Design review: a minibinder for ornithine aminotransferase

The target is ornithine aminotransferase from Pseudomonadota, and the sequence used may cover only part of the protein. Its site combines an exposed strand edge with neighbouring helices, strands and loops. All structures and binding effects described here are computed predictions, not measurements.

Target sequence: MSESQLRQNILDEFEFDPSFNSGHINVAVEGDIVVLTGHVISYAEKLAAIAATRRVKGVHAISEHIEVRYPFTKTADDQIAQRASDILDWNVLVPANSIEVQVEDGWLTLSGNVDWHYERAAAEDDVRKLAGVVGVTNNIVISNPLGDHAGIRACLESALERHAELASSGIRVTVKNGNMVVLEGRVDSWDQRRAVQTAAWSTPGVAAVDDRLMIN

Starting binder, 66 residues: MKYLVQFEGNTVELRKKDGSSIITDLDYLPEKLKKELQELQKEAIKKYSNSNFYEFEIDTEEIEKI

A model of the two together, with the target as the first chain:
């Protein structure tokens, strides 16, 4: 695929995707590397533009310099931190008093401990939508998953067999130290890789995931 | 140059202080940098039981070679 065809495919995907305005995003292709420059009006739009680029066949690396420019007066870091604490407290999926928030120049860092991967994901999803946020670093640790860690491999392999998109993917599951899942093999998309990770973290007794999956 | 590192499986995001980033599979990086990042990935798994953390900083010139 030529660089010009790859660039055009990315532009077509941007036009197709309604979740962000691509009007101020420039796309260049240098070999297999996609270069994104410009600006968007929110962190959510920045993430959407990156996700749209990753969905295009032939994209292997993205170099992005997309500035987040909110269309309103800059939100103070203390205000972002308070709003982040509030939204996390209101979310029933996030355990009470489990997460600390720090904000510097609109960059939000989450830390703390939760039991399940979905709790960590819910916390990040809550804060990435807040006005004034320009980036999120998620340092939340997943600890103490409840359950018996015997039979982790069999349980996870059964879960993968039930998943319509993953059943034929040839994913190899290894368990180390009784509670660390090592994932190897190939998947066809970023969405499939995320689905495998989710299945691994949903498996009772899993305390760690070493994801070595490759995308075709 | 100094980068903050986040892993997502065999994919790495390298973020600069200004908020820009490079997102790529480890296999597409120069071998020296790939090995350095794999060692960081092992440390992230050991410390946090998850390779998807931003906690490591690297200082490298190898990124400019991509």
């Amino acid at each position: 695929m030529s660089e010009s065809q790859l660039r055009q495919n990315i532009l077509d995907e941007f036009e197709f995707d309604p979740s962000f305005n691509s009007g101020h995003i420039n796309v260049a292709v240098e070999g297999d590397i996609v270069v994104l420059t410009g600006h968007v009006i929110s962190y959510a739009e920045k993430l959407a533009a990156i996700a749209a680029t990753r969905r295009v066949k032939g994209v292997h690396a993205i170099s992005e310099h997309i500035e987040v420019r909110y269309p309103f007066t800059k939100t103070a870091d203390d205000q972002i931190a308070q709003r982040a604490s509030d939204i996390l407290d209101w979310n029933v999926l996030v355990p009470a008093n489990s997460i600390e928030v720090q904000v510097e120049d609109g960059w939000l860092t989450l830390s703390g401990n939760v039991d399940w991967h979905y709790e960590r994901a819910a916390a990040e999803d809550d804060v990435r939508k807040l006005a004034g946020v320009v980036g999120v670093t998620n340092n939340i640790v997943i600890s103490n998953p409840l359950g018996d860690h015997a039979g982790i491999r069999a349980c996870l392999e059964s879960a993968l067999e039930r998943h319509a998109e993953l059943a034929s993917s040839g994913i190899r599951v290894t368990v180390k130290n009784g509670n660390m899942v090592v994932l190897e093999g190939r998947v066809d998309s970023w969405d499939q890789r995320r689905a495998v990770q989710t299945a691994a973290w949903s498996t009772p007794g899993v305390a760690a995931v070493d994801d070595r999956l490759m995308i075709n | 140059m100094k980068y903050l590192v986040q892993f997502e499986g065999n994919t790495v995001e390298l973020r600069k202080k200004d908020g820009s980033s490079i997102i790529t599979d480890l296999d597409y990086l120069p071998e020296k940098l790939k090995k350095e990042l794999q060692e960081l990935q092992k440390e992230a798994i050991k410390k946090y039981s998850n390779s998807n953390f931003y906690e490591f900083e690297i200082d490298t010139e190898e990124i400019e070679k991509i």

At the start, the binder's third strand lies along the target's strand edge, with binder Ser21 and Ile23 pairing backbone to backbone with target Glu64 and Ile62. Binder Glu8 forms a salt bridge with target Arg54, and binder Arg15 rests against target Trp107. Each substitution is made in the binder, on the running best, which begins as the starting design.

1. The p.Tyr28His variant's affinity for the target is estimated to be close to that of the running best. In this binder loop, either residue hydrogen-bonds to target His60 and lies against it, suggesting that a smaller polar ring can do the same job. Tyrosine stays.

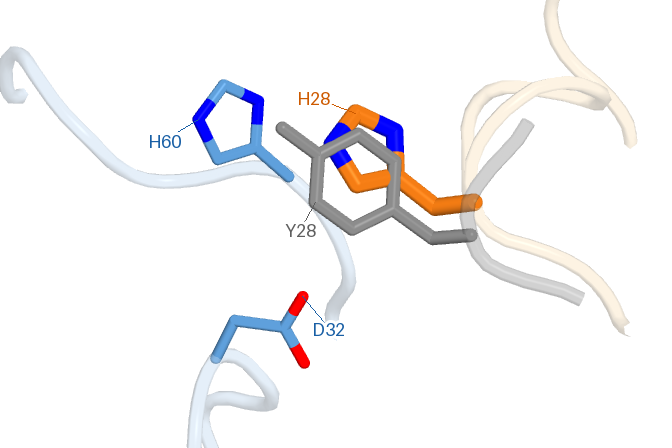
Close-up of p.Tyr28His, with the old side chain in gray, the new one in orange, and target Asp32 and His60 in blue. In every panel, a dashed line is a polar contact in that particular model; the text goes by what most predictions agree on, which may be fewer bonds.

2. The short version for p.Ile66Leu: likely no change in predicted binding. The binder's last residue touches target Ile33 as either isomer, so this hydrophobic contact seems indifferent to where the side chain branches. The substitution is not kept.

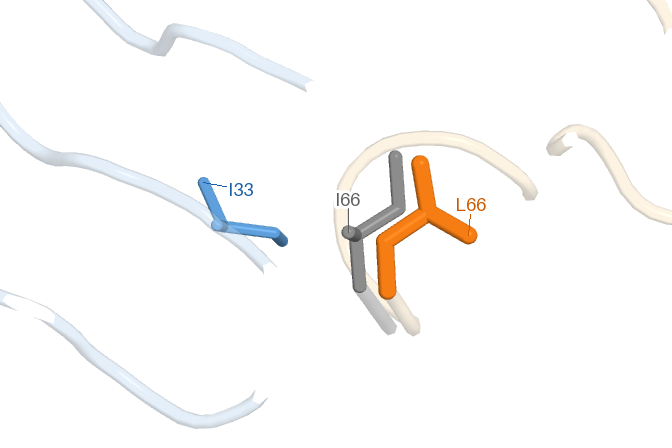
The p.Ile66Leu substitution beside target Ile33.

3. With p.Met1Gly, modelled binding improves. Neither residue, at the start of the first strand, has a lasting contact with the target, but the binder settles into a different position. Binder Tyr28 now meets target Asp32, and binder Tyr48 rests against and hydrogen-bonds to target Asn179, while binder Asn50 leaves target Trp201. The benefit may come from this repositioning, though the contacts do not show why removing the methionine side chain causes it. This variant becomes the running best.

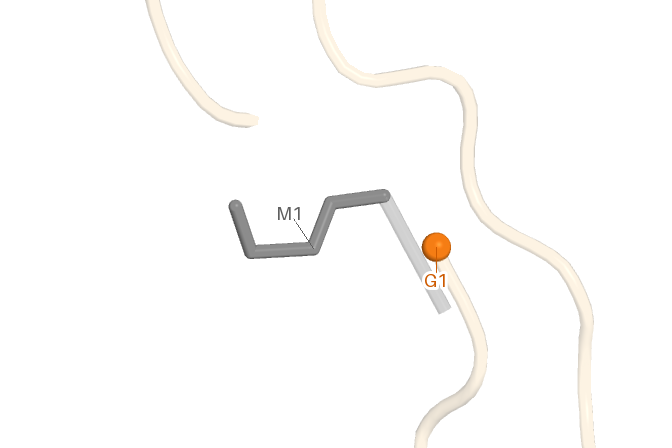
The p.Met1Gly substitution, with no target residue near enough to draw.

4. Here's the takeaway for p.Ile66Leu on the new running best: predicted binding holds steady. The terminal isoleucine sits against target Ile33, whereas leucine only grazes it. Loosening this contact appears to cost little, and isoleucine remains.

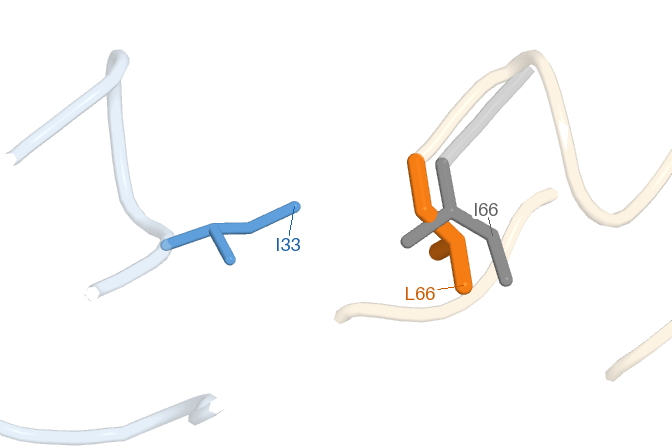
Target Ile33 and the binder's p.Ile66Leu substitution.

5. Once p.Gln41Arg is made, the binder is expected to grip the target about as tightly as the running best does. Glutamine, in the binder's helix, has no stable target partner. Arginine forms a salt bridge with target Asp210 and a hydrogen bond to the backbone of target Asp211, while binder Tyr48 loses its packing against target Met180. That loss, or the cost of stripping water from charged groups, may cancel the new attraction. Glutamine stays.

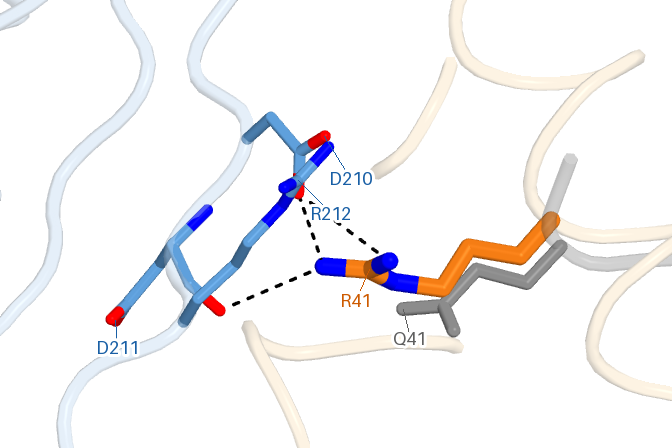
The p.Gln41Arg substitution with target Asp210, Asp211 and Arg212.

6. The predicted binding outcome for p.Ser21Tyr, compared with the running best, is a large loss. Serine, in the third strand, fits against target Glu64 and hydrogen-bonds to it through both backbone and side chain. With tyrosine, the binder cannot be placed reliably on the target, so there are no new contacts to interpret. A bulky ring probably leaves too little room for the strands to pair. The variant is dropped.

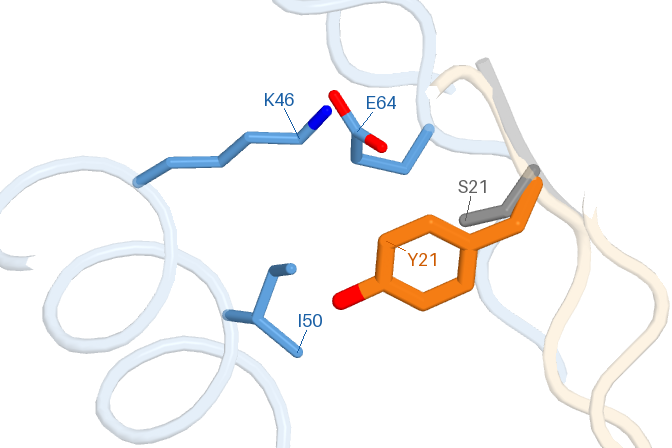
The p.Ser21Tyr substitution with target Lys46, Ile50 and Glu64.

7. The p.Gly19Ser + p.Tyr48Arg + p.Phe53Met variant's affinity is estimated to be lower than that of the running best. In the third strand, binder Ser19 keeps glycine's backbone hydrogen bond to target Lys46. In the loop after the helix, binder Arg48 still hydrogen-bonds to target Asn179 but lacks tyrosine's packing against target Asn179, Met180, Ala207 and Ala208. Further along, binder Met53 stays against target Thr137 but loses the backbone bond to target Asn139. Binder Asn50 trades target Val209 for Ile142, binder Ser51 releases target Arg120, and binder Glu8 gains contact with target Trp190. Losing the aromatic rings may unseat the loop, but no substitution can be blamed alone. None is kept.

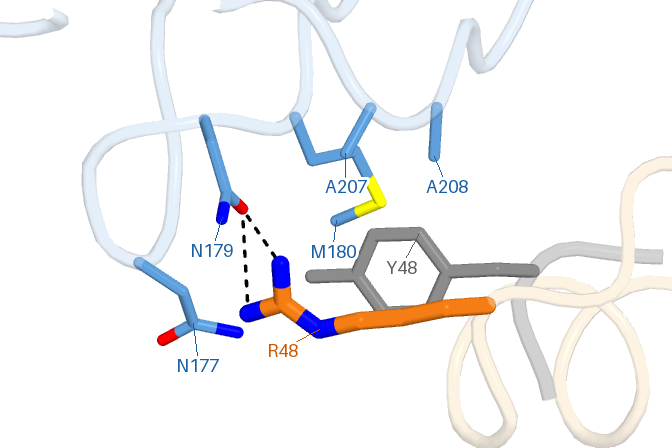
The p.Tyr48Arg substitution with target Asn177, Asn179, Met180, Ala207 and Ala208.

8. The short version for p.Phe53Trp: better binding is predicted. Tryptophan preserves this loop position's contact with target Thr137 and its backbone hydrogen bond to target Asn139, and it also reaches target Asn138. The broader ring plausibly covers more surface, outweighing the contact lost between binder Ile45 and target Asp210. The substitution joins p.Met1Gly in the running best.

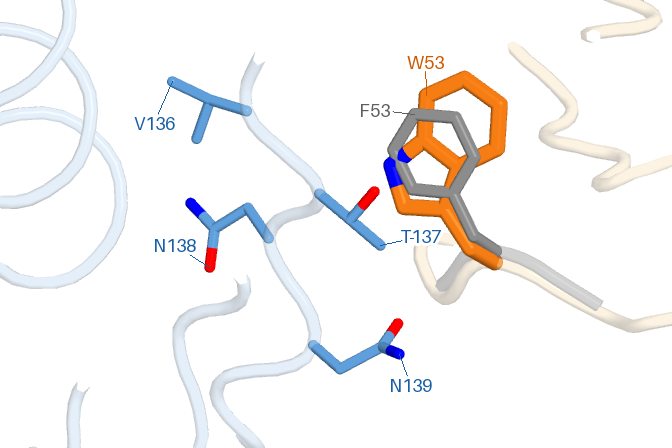
The p.Phe53Trp substitution alongside target Val136, Thr137, Asn138 and Asn139.

9. With p.Ile22Gln, computed binding weakens. Both side chains lie against target Ser63 from the third strand, but binder Asp25 loses a hydrogen bond to target His60, while binder Asn52 gains contact with target Asn139. Isoleucine's branched, hydrophobic side chain favors strand geometry, so flexible, polar glutamine may hold this segment less firmly. Isoleucine is retained.

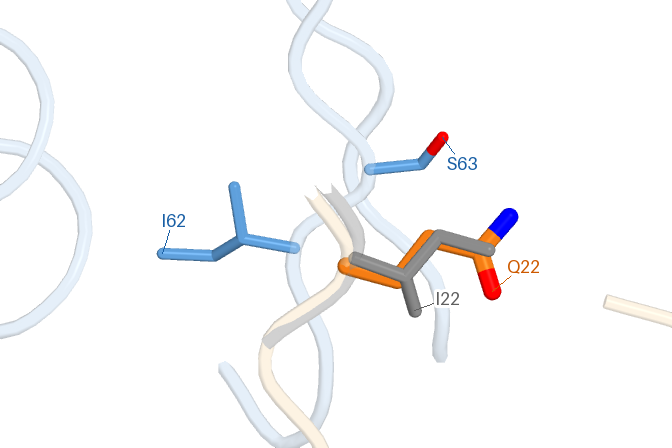
The p.Ile22Gln substitution next to target Ile62 and Ser63.

10. Here's the takeaway for p.Ile66Leu with binder Trp53 in place: binding is expected to hold steady. Both isomers now only brush target Ile33, which suggests that the binder's tail contributes little. The running best is unchanged.

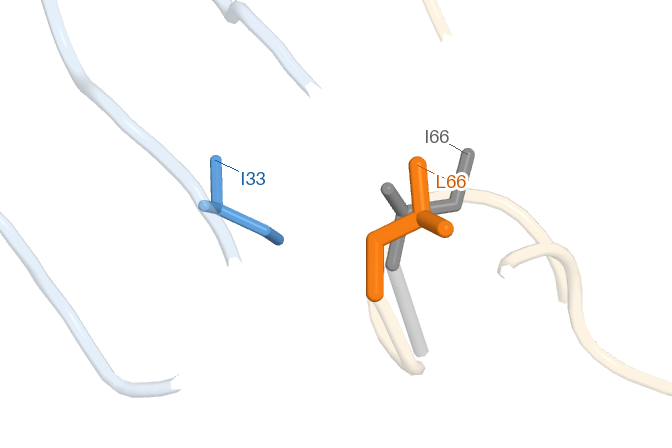
A view of p.Ile66Leu with target Ile33.

11. Once p.Asn52Thr is made, the binder is predicted to hold the target about as tightly as the running best does. Either small polar residue in this loop only skims target Asn139 and Ile140. Binder Ile45 regains contact with target Asp210, without evident benefit. Asparagine stays.

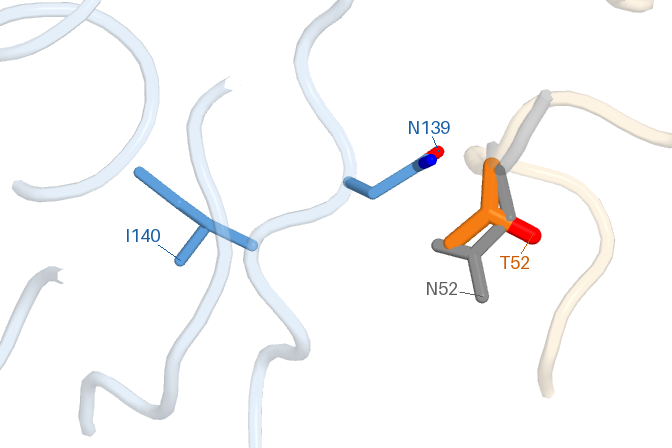
The p.Asn52Thr substitution near target Asn139 and Ile140.

12. The modelled binding outcome for p.Thr11Ile + p.Lys16Arg + p.Asp25Glu, against the running best, is a gain. In the second strand, binder position 11 exchanges a hydrogen bond to target Arg193 for hydrophobic contact with target Trp190, and binder Arg16 lightly touches target His65 where lysine had no regular partner. In the third strand, binder Glu25 keeps aspartate's backbone and side-chain hydrogen bonds to target His60 and adds packing against it. Isoleucine suits an aromatic surface and glutamate offers extra reach, so closer packing may explain the gain, although the individual contributions cannot be separated. All three are carried forward.

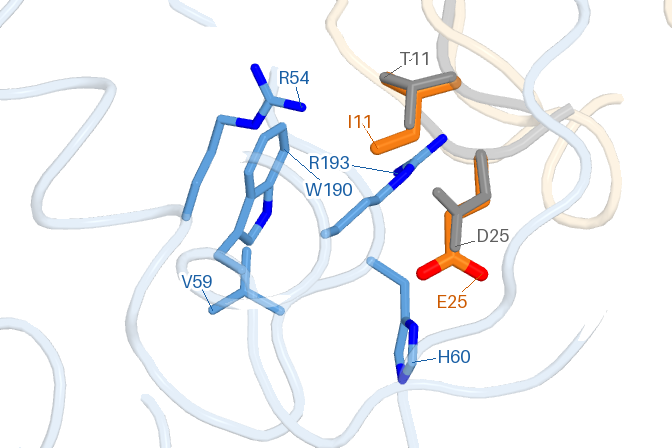
The p.Asp25Glu and p.Thr11Ile substitutions with target Arg54, Val59, His60, Trp190 and Arg193.

13. The p.Thr24Val variant's affinity is estimated to be similar to that of the running best. Valine matches threonine's shape and likewise rests on target Ala61 from the third strand, so the hydroxyl seems dispensable. Binder Tyr28 gains a hydrogen bond to target His60 and binder Asn52 settles against target Asn139, with no clear payoff. Threonine remains.

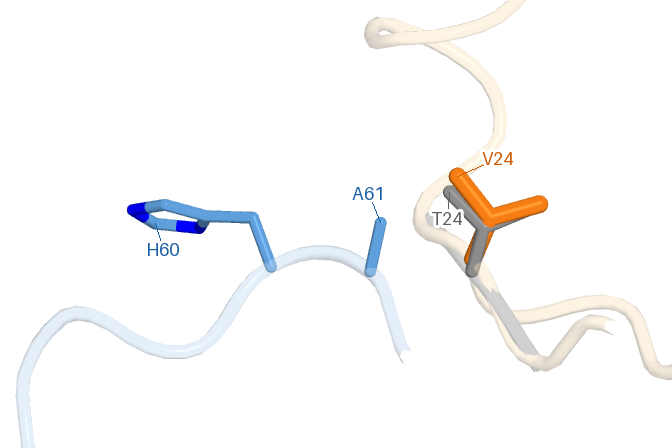
The p.Thr24Val substitution beside target His60 and Ala61.

14. The short version for p.Gly19Lys: worse binding is expected. Lysine reaches target Trp107 from the third strand, but glycine's backbone hydrogen bond to target Lys46 disappears. Binder Tyr48 also loses its hydrogen bond to target Asn177, while binder Tyr28 gains one to target His60. Glycine may permit a backbone shape that lysine resists, and added positive charge may be unwelcome near target Lys46. Glycine is kept.

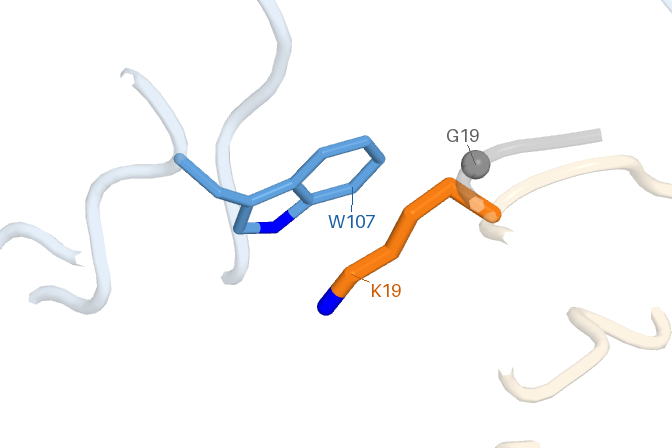
The p.Gly19Lys substitution with target Trp107.

15. With p.Ser21Thr, predicted binding weakens. Threonine keeps all of serine's contacts with target Glu64, and binder Arg16 even gains hydrogen bonds to target Ser63, His65 and the Glu64 backbone. The contacts therefore do not explain the loss. Taken with the larger loss for tyrosine, it suggests that this strand position has little room even for an extra methyl group. Serine stays.

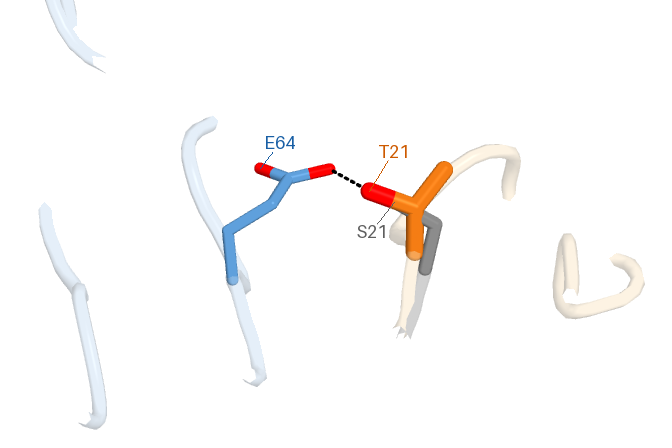
The p.Ser21Thr substitution next to target Glu64.

16. Here's the takeaway for p.Asn52Ser: computed binding holds steady. The shorter serine gives up asparagine's glancing contact with target Asn139 and Ile140. As with threonine, the result suggests that this loop side chain matters little. The substitution is not adopted.

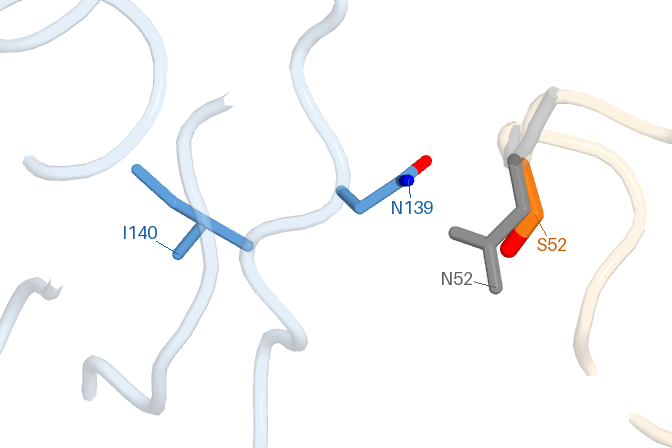
The p.Asn52Ser substitution with target Asn139 and Ile140.

The best design overall is variant 12, which carries p.Met1Gly + p.Thr11Ile + p.Lys16Arg + p.Asp25Glu + p.Phe53Trp. It is predicted to bind far better than the starting design, and its interface is modelled with confidence.

Final binder: GKYLVQFEGNIVELRRKDGSSIITELDYLPEKLKKELQELQKEAIKKYSNSNWYEFEIDTEEIEKI

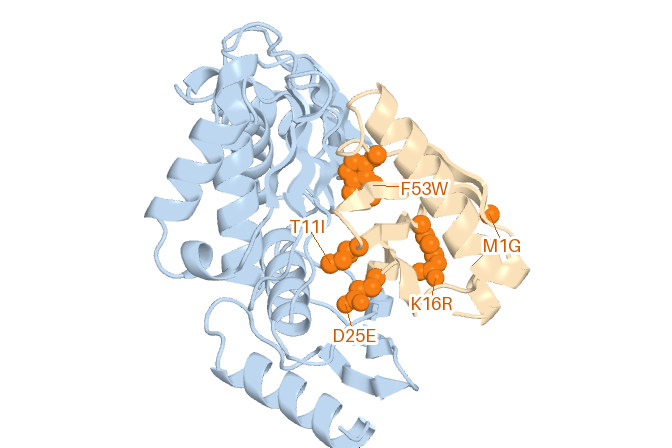
The whole final complex, with the target in pale blue, the binder in pale orange, and side chains that differ from the start as orange spheres.

Against this target, the predictions favor a binder strand paired closely with the target's His60 to Glu64 stretch. On the binder, that means glycine at 19, a small serine at 21, branched hydrophobic isoleucine at 22 and an acidic residue at 25 facing target His60. Binder Glu8, Arg15 and Ile23 contact the target in both the starting and final designs, although alternatives are untested.

Beyond the strand, the predictions favor broad packing: binder Trp53 against target Thr137 and, on evidence from combined substitutions only, binder Tyr48 against target Met180 and its neighbours and binder Ile11 against target Trp190. Glycine at binder position 1 appears to help indirectly. Binder positions 24, 28, 41, 52 and 66 tolerate the substitutions tried without a predicted gain. The changes to avoid are added bulk at binder position 21, lysine at 19, glutamine at 22 and, more tentatively, loss of the aromatic rings at 48 and 53.